The target is a CoA-binding domain-containing protein from Pseudomonadota.

Target sequence: MDAAVTEDEDIERIAHTVRTIAMVGLSPNEARPAWGVARYLQSQGYRVIPVNPGHAGKSILGEVVYADLTQIPTEAGVQMVDIFRRSEAVPQIVDEALASLPALKVIWTQLGVTSESAAQKARAQGLTVIQDRCPKIEFPRFL

Starting binder sequence: SKEVREALREIKETIREILKGFSKEQLEELKKLLDKADYEVAIDKAAELGPEYKKELEELKEAIDELLKKMPIADAEVDKAMAEALDEVMQ

Here is the predicted structure of the unmutated complex.
Amino acid sequence: MDAAVTEDEDIERIAHTVRTIAMVGLSPNEARPAWGVARYLQSQGYRVIPVNPGHAGKSILGEVVYADLTQIPTEAGVQMVDIFRRSEAVPQIVDEALASLPALKVIWTQLGVTSESAAQKARAQGLTVIQDRCPKIEFPRFL
Amino acid sequence: SKEVREALREIKETIREILKGFSKEQLEELKKLLDKADYEVAIDKAAELGPEYKKELEELKEAIDELLKKMPIADAEVDKAMAEALDEVMQ
């Protein structure tokens, strides 16, 4: 059996099976791309939990903001982390996700964001990793 | 793409021009804050901690936001451009 699964097959599976997403770097600023992506995901029925140390305890798009991934209650059942931070921040975010999110299946990094070392660590733990993509662009292709 | 690279250059230059008026201490604080948060949060916290620069910091945030309305640039690229502009001004 060929172990090389195409990225499109992974994205299609993610779009149909993930329900709860933690978005790292989501801001209430509507000019930021993250806001529009979160709004789109909510319109498709996903729950989007905001993670932002500058807005912790406030609300974005109807959800309470957490300072970091370790603060999200495990009962939330986060299955995907969507990362809107610069690439240098990704290794620490992945470490936090692996340590604190028992339902986690997917690490997703946004356009212009990559960290191959963090991706390899996440894959070694059995996670699917999508890099340098946007779910607002990709999910409509399969929904 | 060429359009995205030119837009990033414009954002970075705008940031650099505004930051030239900041003290070394304020620039160092902005850099530390940007290591932990995106540009918007870093600017807001810096304005809280250094109210003498609040107007300039609000102008910086507004300038970035206006450019983002015209150009769909990824969040991470803006944060990277600000980090680079800070390093250049601080040299």

All structures and effects on binding described here come from computational prediction, not laboratory measurement.

## Trial 1: Position 40

Problem: What happens when binder glutamate 40, in helix 3, changes to methionine?

Solution: Predicted affinity falls, and the starting design stays. Glu40 hydrogen-bonds to target Ser27 and Asn29 and forms a salt bridge with Arg32. The variant has no reliable pose, plausibly because uncharged methionine cannot replace those polar bonds.

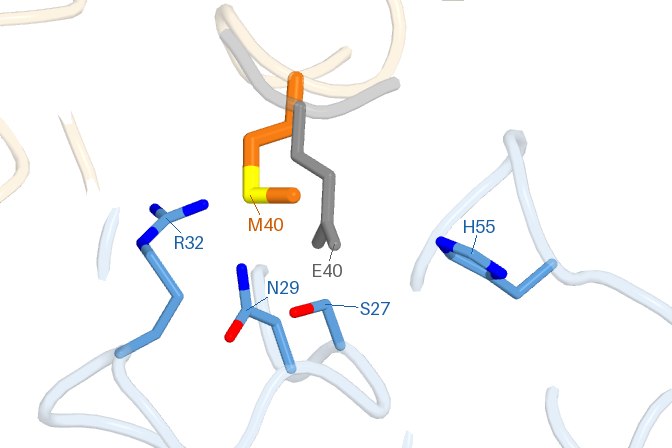
Glutamate 40 to methionine, with the old side chain gray, the new one orange, and target Ser27, Asn29, Arg32 and His55 blue. Dashes in these pictures mark polar contacts in a single prediction; only those that persist from model to model count as bonds in the text.

## Trial 2: Position 75

Problem: How does changing binder aspartate 75 to arginine, in helix 5, fare?

Solution: The variant scores below the running best and is dropped. Asp75 pairs with target Arg32, rests against Pro33 and Phe84, and hydrogen-bonds to the Ala34 backbone. Arginine leaves the binder's placement uncertain, probably because its positive charge repels Arg32.

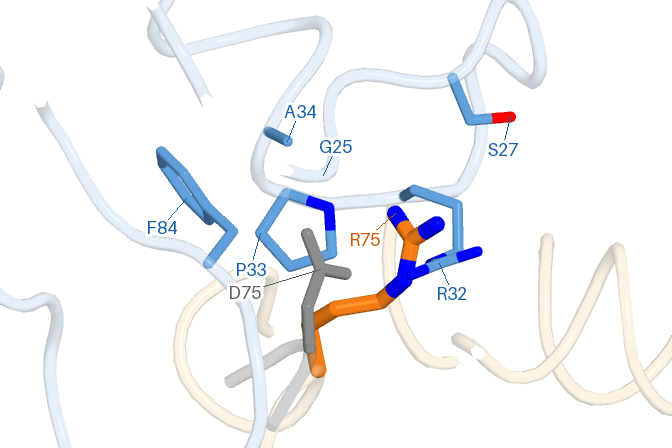
Aspartate 75 to arginine, overlaid on the earlier pose near target Arg32, Pro33, Ala34 and Phe84.

## Trial 3: Position 68

Problem: Does changing binder leucine 68 to isoleucine, in helix 4, matter?

Solution: Predicted affinity rises sharply, making this the running best. Leucine only grazes target Ala31 and Arg32, whereas isoleucine packs against Arg32, as binder Glu40 now does too. Branching nearer the backbone may fit this spot better.

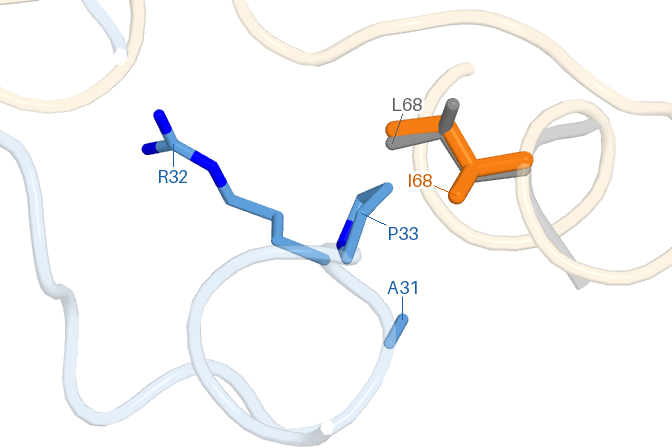
Leucine 68 to isoleucine, beside target Ala31, Arg32 and Pro33.

## Trial 4: Positions 35 and 68

Problem: What follows from changing binder aspartate 35 to tryptophan, in helix 2, and isoleucine 68 to serine?

Solution: The modelled interface deteriorates greatly, and neither edit stays. Position 35 trades a salt bridge with target Arg86 for packing against Glu88 and Ala89. Position 68 trades packing against target Arg32 for a hydrogen bond. Either exchange could be costly, despite new polar contacts elsewhere.

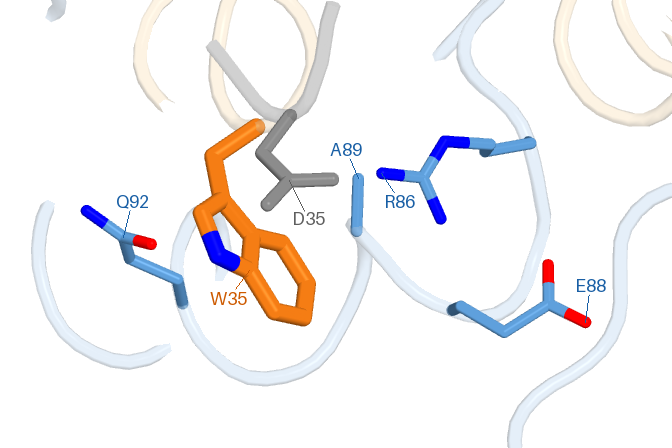
Aspartate 35 to tryptophan, near target Arg86, Glu88 and Ala89.

## Trial 5: Positions 75 and 79

Problem: What if binder aspartates 75 and 79, both in helix 5, change to serine?

Solution: This is expected to be a much weaker binder, so both aspartates remain. Asp75 pairs with target Arg32 and Asp79 lies against target Arg86, but the serines yield no dependable pose. Losing negative charge near these arginines is a likely cause, though neither edit is isolated.

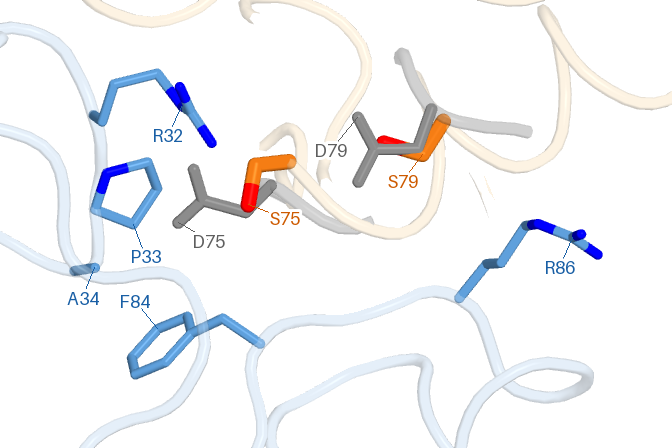
Aspartates 75 and 79 to serine, with target Arg32, Pro33, Phe84 and Arg86.

## Trial 6: Position 34

Problem: How does the binder respond to changing leucine 34 to alanine, in helix 2?

Solution: Predicted affinity is far lower, and leucine stays. Leu34 hydrogen-bonds to target Arg86 through backbone, which alanine could also do, yet the variant cannot be placed reliably. That contact does not explain the loss; leucine may support the binder's fold.

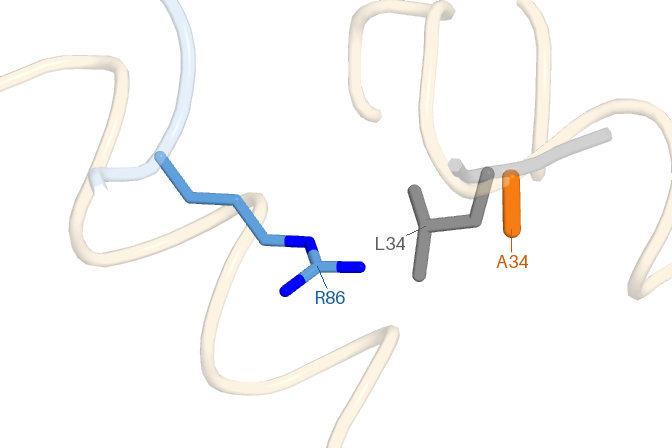
Leucine 34 to alanine, beside target Arg86.

## Trial 7: Position 68

Problem: What does changing binder isoleucine 68 to valine do?

Solution: Predicted affinity is about the same, and isoleucine is retained. Valine leans on target Ala31 instead of Arg32. This suggests that a hydrophobic side chain branching near the backbone matters more than the particular contact.

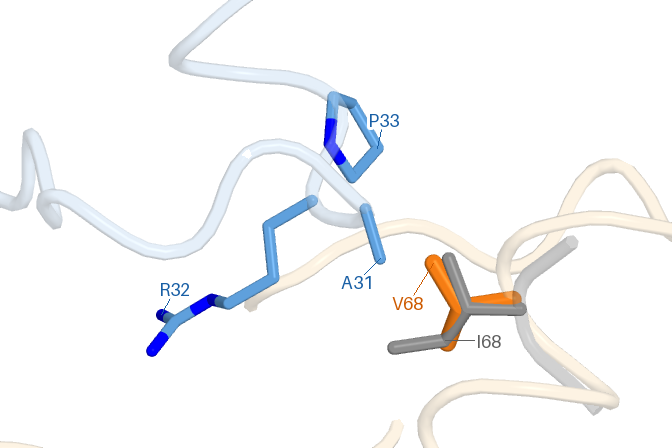
Isoleucine 68 to valine, near target Ala31, Arg32 and Pro33.

## Trial 8: Position 40

Problem: What comes of changing binder glutamate 40 to tyrosine?

Solution: The design scores far below the running best and is discarded. Tyrosine still hydrogen-bonds to target Asn29 and touches Arg32, but loses the Ser27 hydrogen bond and Arg32 salt bridge. As with methionine, the missing carboxylate seems important.

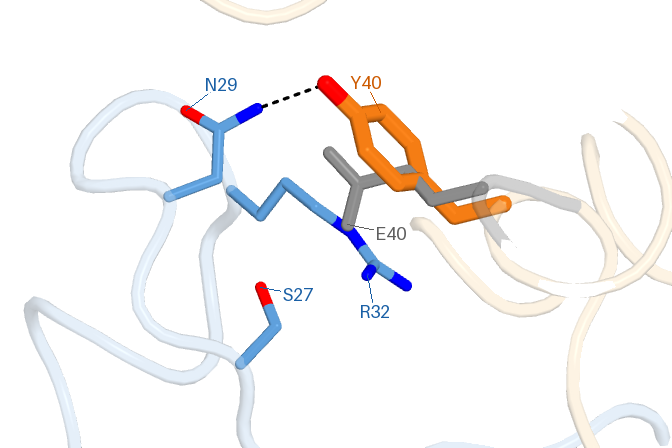
Glutamate 40 to tyrosine, with target Ser27, Asn29 and Arg32.

## Trial 9: Positions 41 and 75

Problem: What if binder valine 41, in helix 3, changes to isoleucine and aspartate 75 to glycine?

Solution: Predicted affinity falls steeply, so neither edit is kept. Val41 touches target Gly54 and Asp75 pairs with target Arg32, while the variant has no trustworthy pose. Glycine removes a charge and may loosen helix 5, but isoleucine could also contribute.

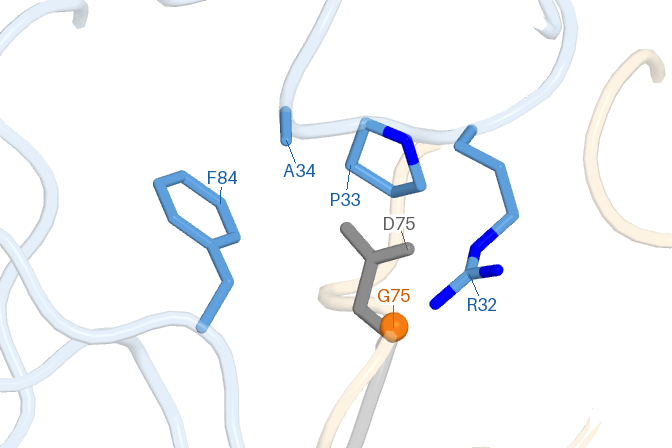
Aspartate 75 to glycine, near target Arg32, Pro33, Ala34 and Phe84.

## Trial 10: Position 76

Problem: How does changing binder alanine 76 to glutamate, in helix 5, turn out?

Solution: The modelled interface deteriorates markedly, and alanine remains. Alanine only brushes target Phe84, Arg85, Arg86 and Val113. Glutamate presses against Arg86 and Val113, while binder Glu40 loses its packing against target Arg32. The extra bulk may shift the binder.

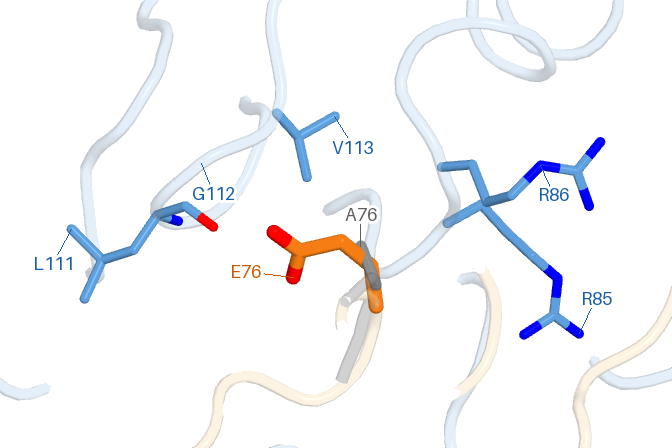
Alanine 76 to glutamate, beside target Arg85, Arg86 and Val113.

## Trial 11: Positions 71 and 77

Problem: What results from changing binder methionine 71 to phenylalanine, in a loop, and glutamate 77 to glutamine, in helix 5?

Solution: This is expected to be a much stronger binder and becomes the running best. Neither position steadily touches the target, before or after. Elsewhere, binder Leu34 gains a backbone hydrogen bond to target Arg85, binder Asp38 packs against that arginine, and binder Tyr39 hydrogen-bonds to target Arg32, while binder Asp75 loses some contacts. The effect appears indirect, and neither edit can be credited alone.

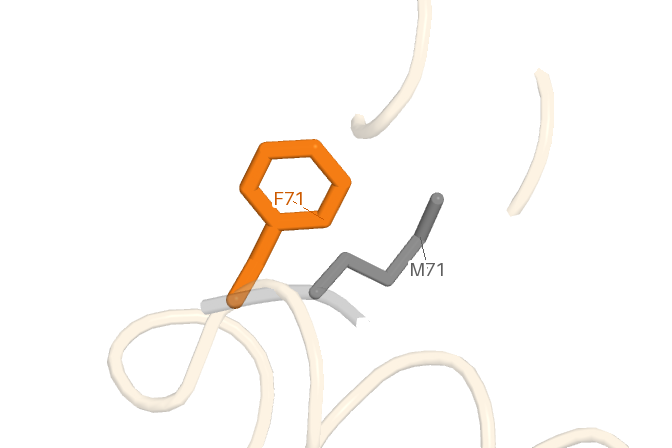
Methionine 71 to phenylalanine, with no target residue close enough to draw.

## Trial 12: Positions 76 and 80

Problem: What happens on changing binder alanine 76 to glutamine and lysine 80 to asparagine, both in helix 5?

Solution: Predicted affinity is lower, and both edits are dropped. Gln76 packs against target Val113. Lys80 lies against target Arg86 and forms a salt bridge with Glu88, whereas asparagine scarcely reaches Arg86. Added bulk, lost charge or both may be responsible.

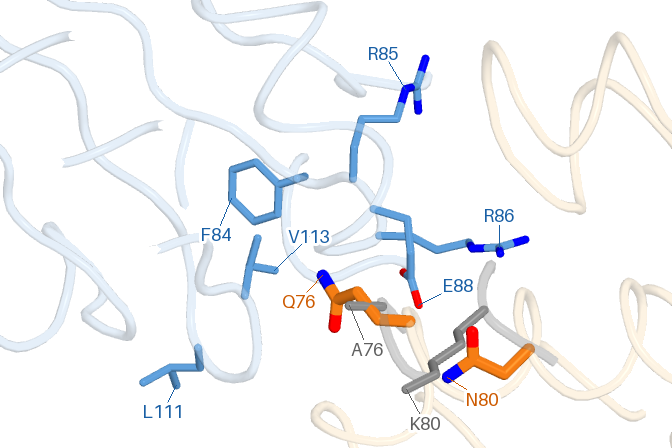
Alanine 76 to glutamine and lysine 80 to asparagine, near target Arg86, Glu88 and Val113.

## Trial 13: Position 79

Problem: What is the effect of changing binder aspartate 79 to glycine?

Solution: The modelled interface deteriorates, so aspartate stays. In the running best, Asp79 forms salt bridges with target Arg85 and Arg86 and hydrogen-bonds to the Arg86 backbone. Glycine merely skims Arg86, and the lost bonds probably explain the decline.

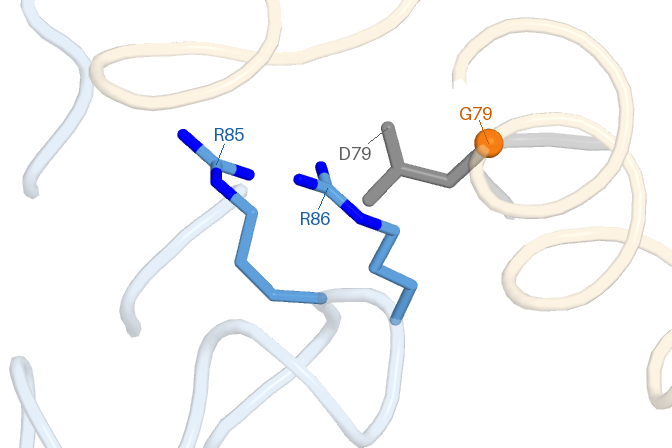
Aspartate 79 to glycine, beside target Arg85 and Arg86.

## Trial 14: Position 80

Problem: Does changing binder lysine 80 to arginine make a difference?

Solution: The variant scores about level with the running best, which keeps lysine. Arginine preserves the salt bridge with target Glu88 and the packing against Arg86, so either positive side chain appears adequate.

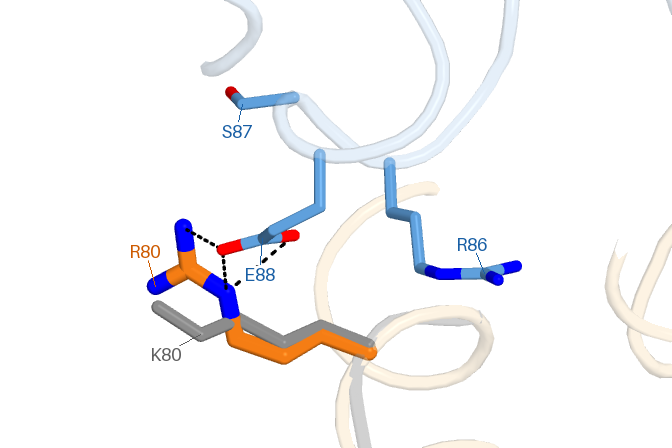
Lysine 80 to arginine, with target Arg86, Ser87 and Glu88.

## Trial 15: Positions 40 and 76

Problem: What if binder glutamate 40 changes to serine and alanine 76 to lysine?

Solution: Predicted affinity is much lower, and neither edit survives. No convincing pose emerges. Serine probably cannot replace glutamate's bonds to target Ser27, Asn29 and Arg32, while lysine brings bulk and positive charge near target Arg85 and Arg86. Their separate effects are unknown.

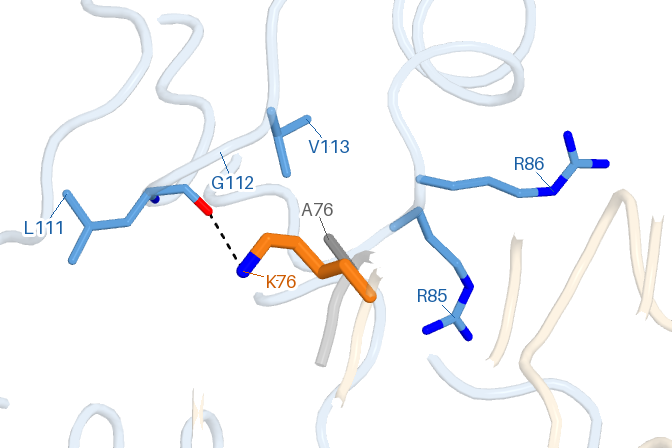
Alanine 76 to lysine, near target Arg85, Arg86 and Val113.

## Trial 16: Position 69

Problem: How does changing binder lysine 69 to methionine, in helix 4, fare?

Solution: Predicted affinity is essentially unchanged, and lysine remains. Both side chains rest against target Ala31, suggesting that this contact needs no charge.

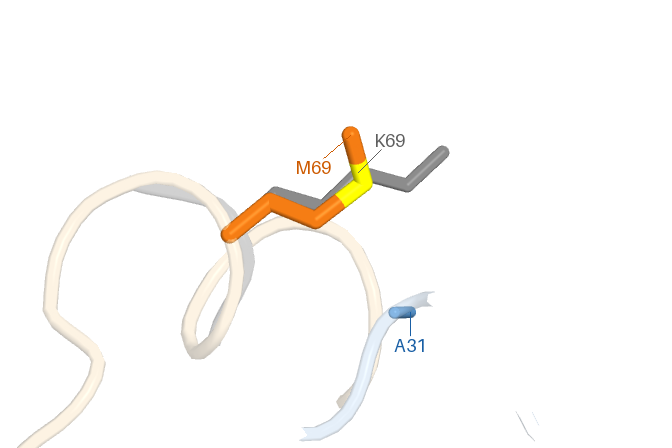
Lysine 69 to methionine, beside target Ala31.

## What the predictions favor

The overall best design comes from trial 11 and scores far above the start, with a confidently modelled interface. It carries leucine 68 to isoleucine, methionine 71 to phenylalanine and glutamate 77 to glutamine.

Final binder sequence: SKEVREALREIKETIREILKGFSKEQLEELKKLLDKADYEVAIDKAAELGPEYKKELEELKEAIDELIKKFPIADAQVDKAMAEALDEVMQ

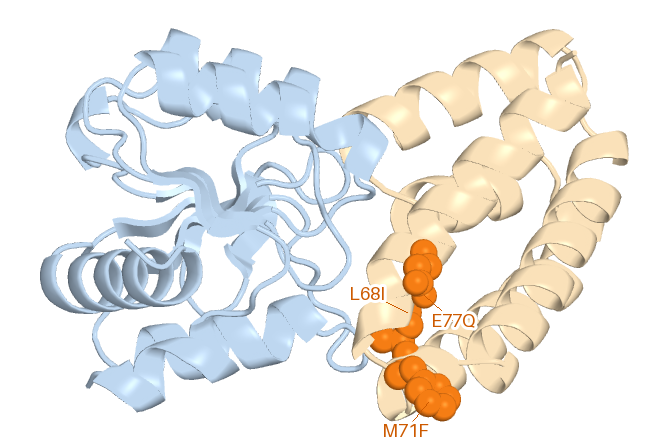
The final complex, with the target pale blue, the binder pale orange and side chains that differ from the start as orange spheres.

The predictions favor acidic binder residues facing the target's arginines: Asp38, Glu40 and Asp75 at target Arg32, Asp35 at target Arg86, and Asp79 at target Arg85 and Arg86. Binder Glu40 also ties in target Ser27 and Asn29.

Around these charges, the favored binder has leucine at 34, isoleucine or valine at 68, a small alanine at 76, and lysine or arginine at 80 opposite target Glu88. It keeps Phe71 and Gln77 together, and accepts lysine or methionine at 69. The predictions argue against removing the acids at 40, 75 or 79, trimming position 34 to alanine, or enlarging position 76, even when a larger side chain adds contacts.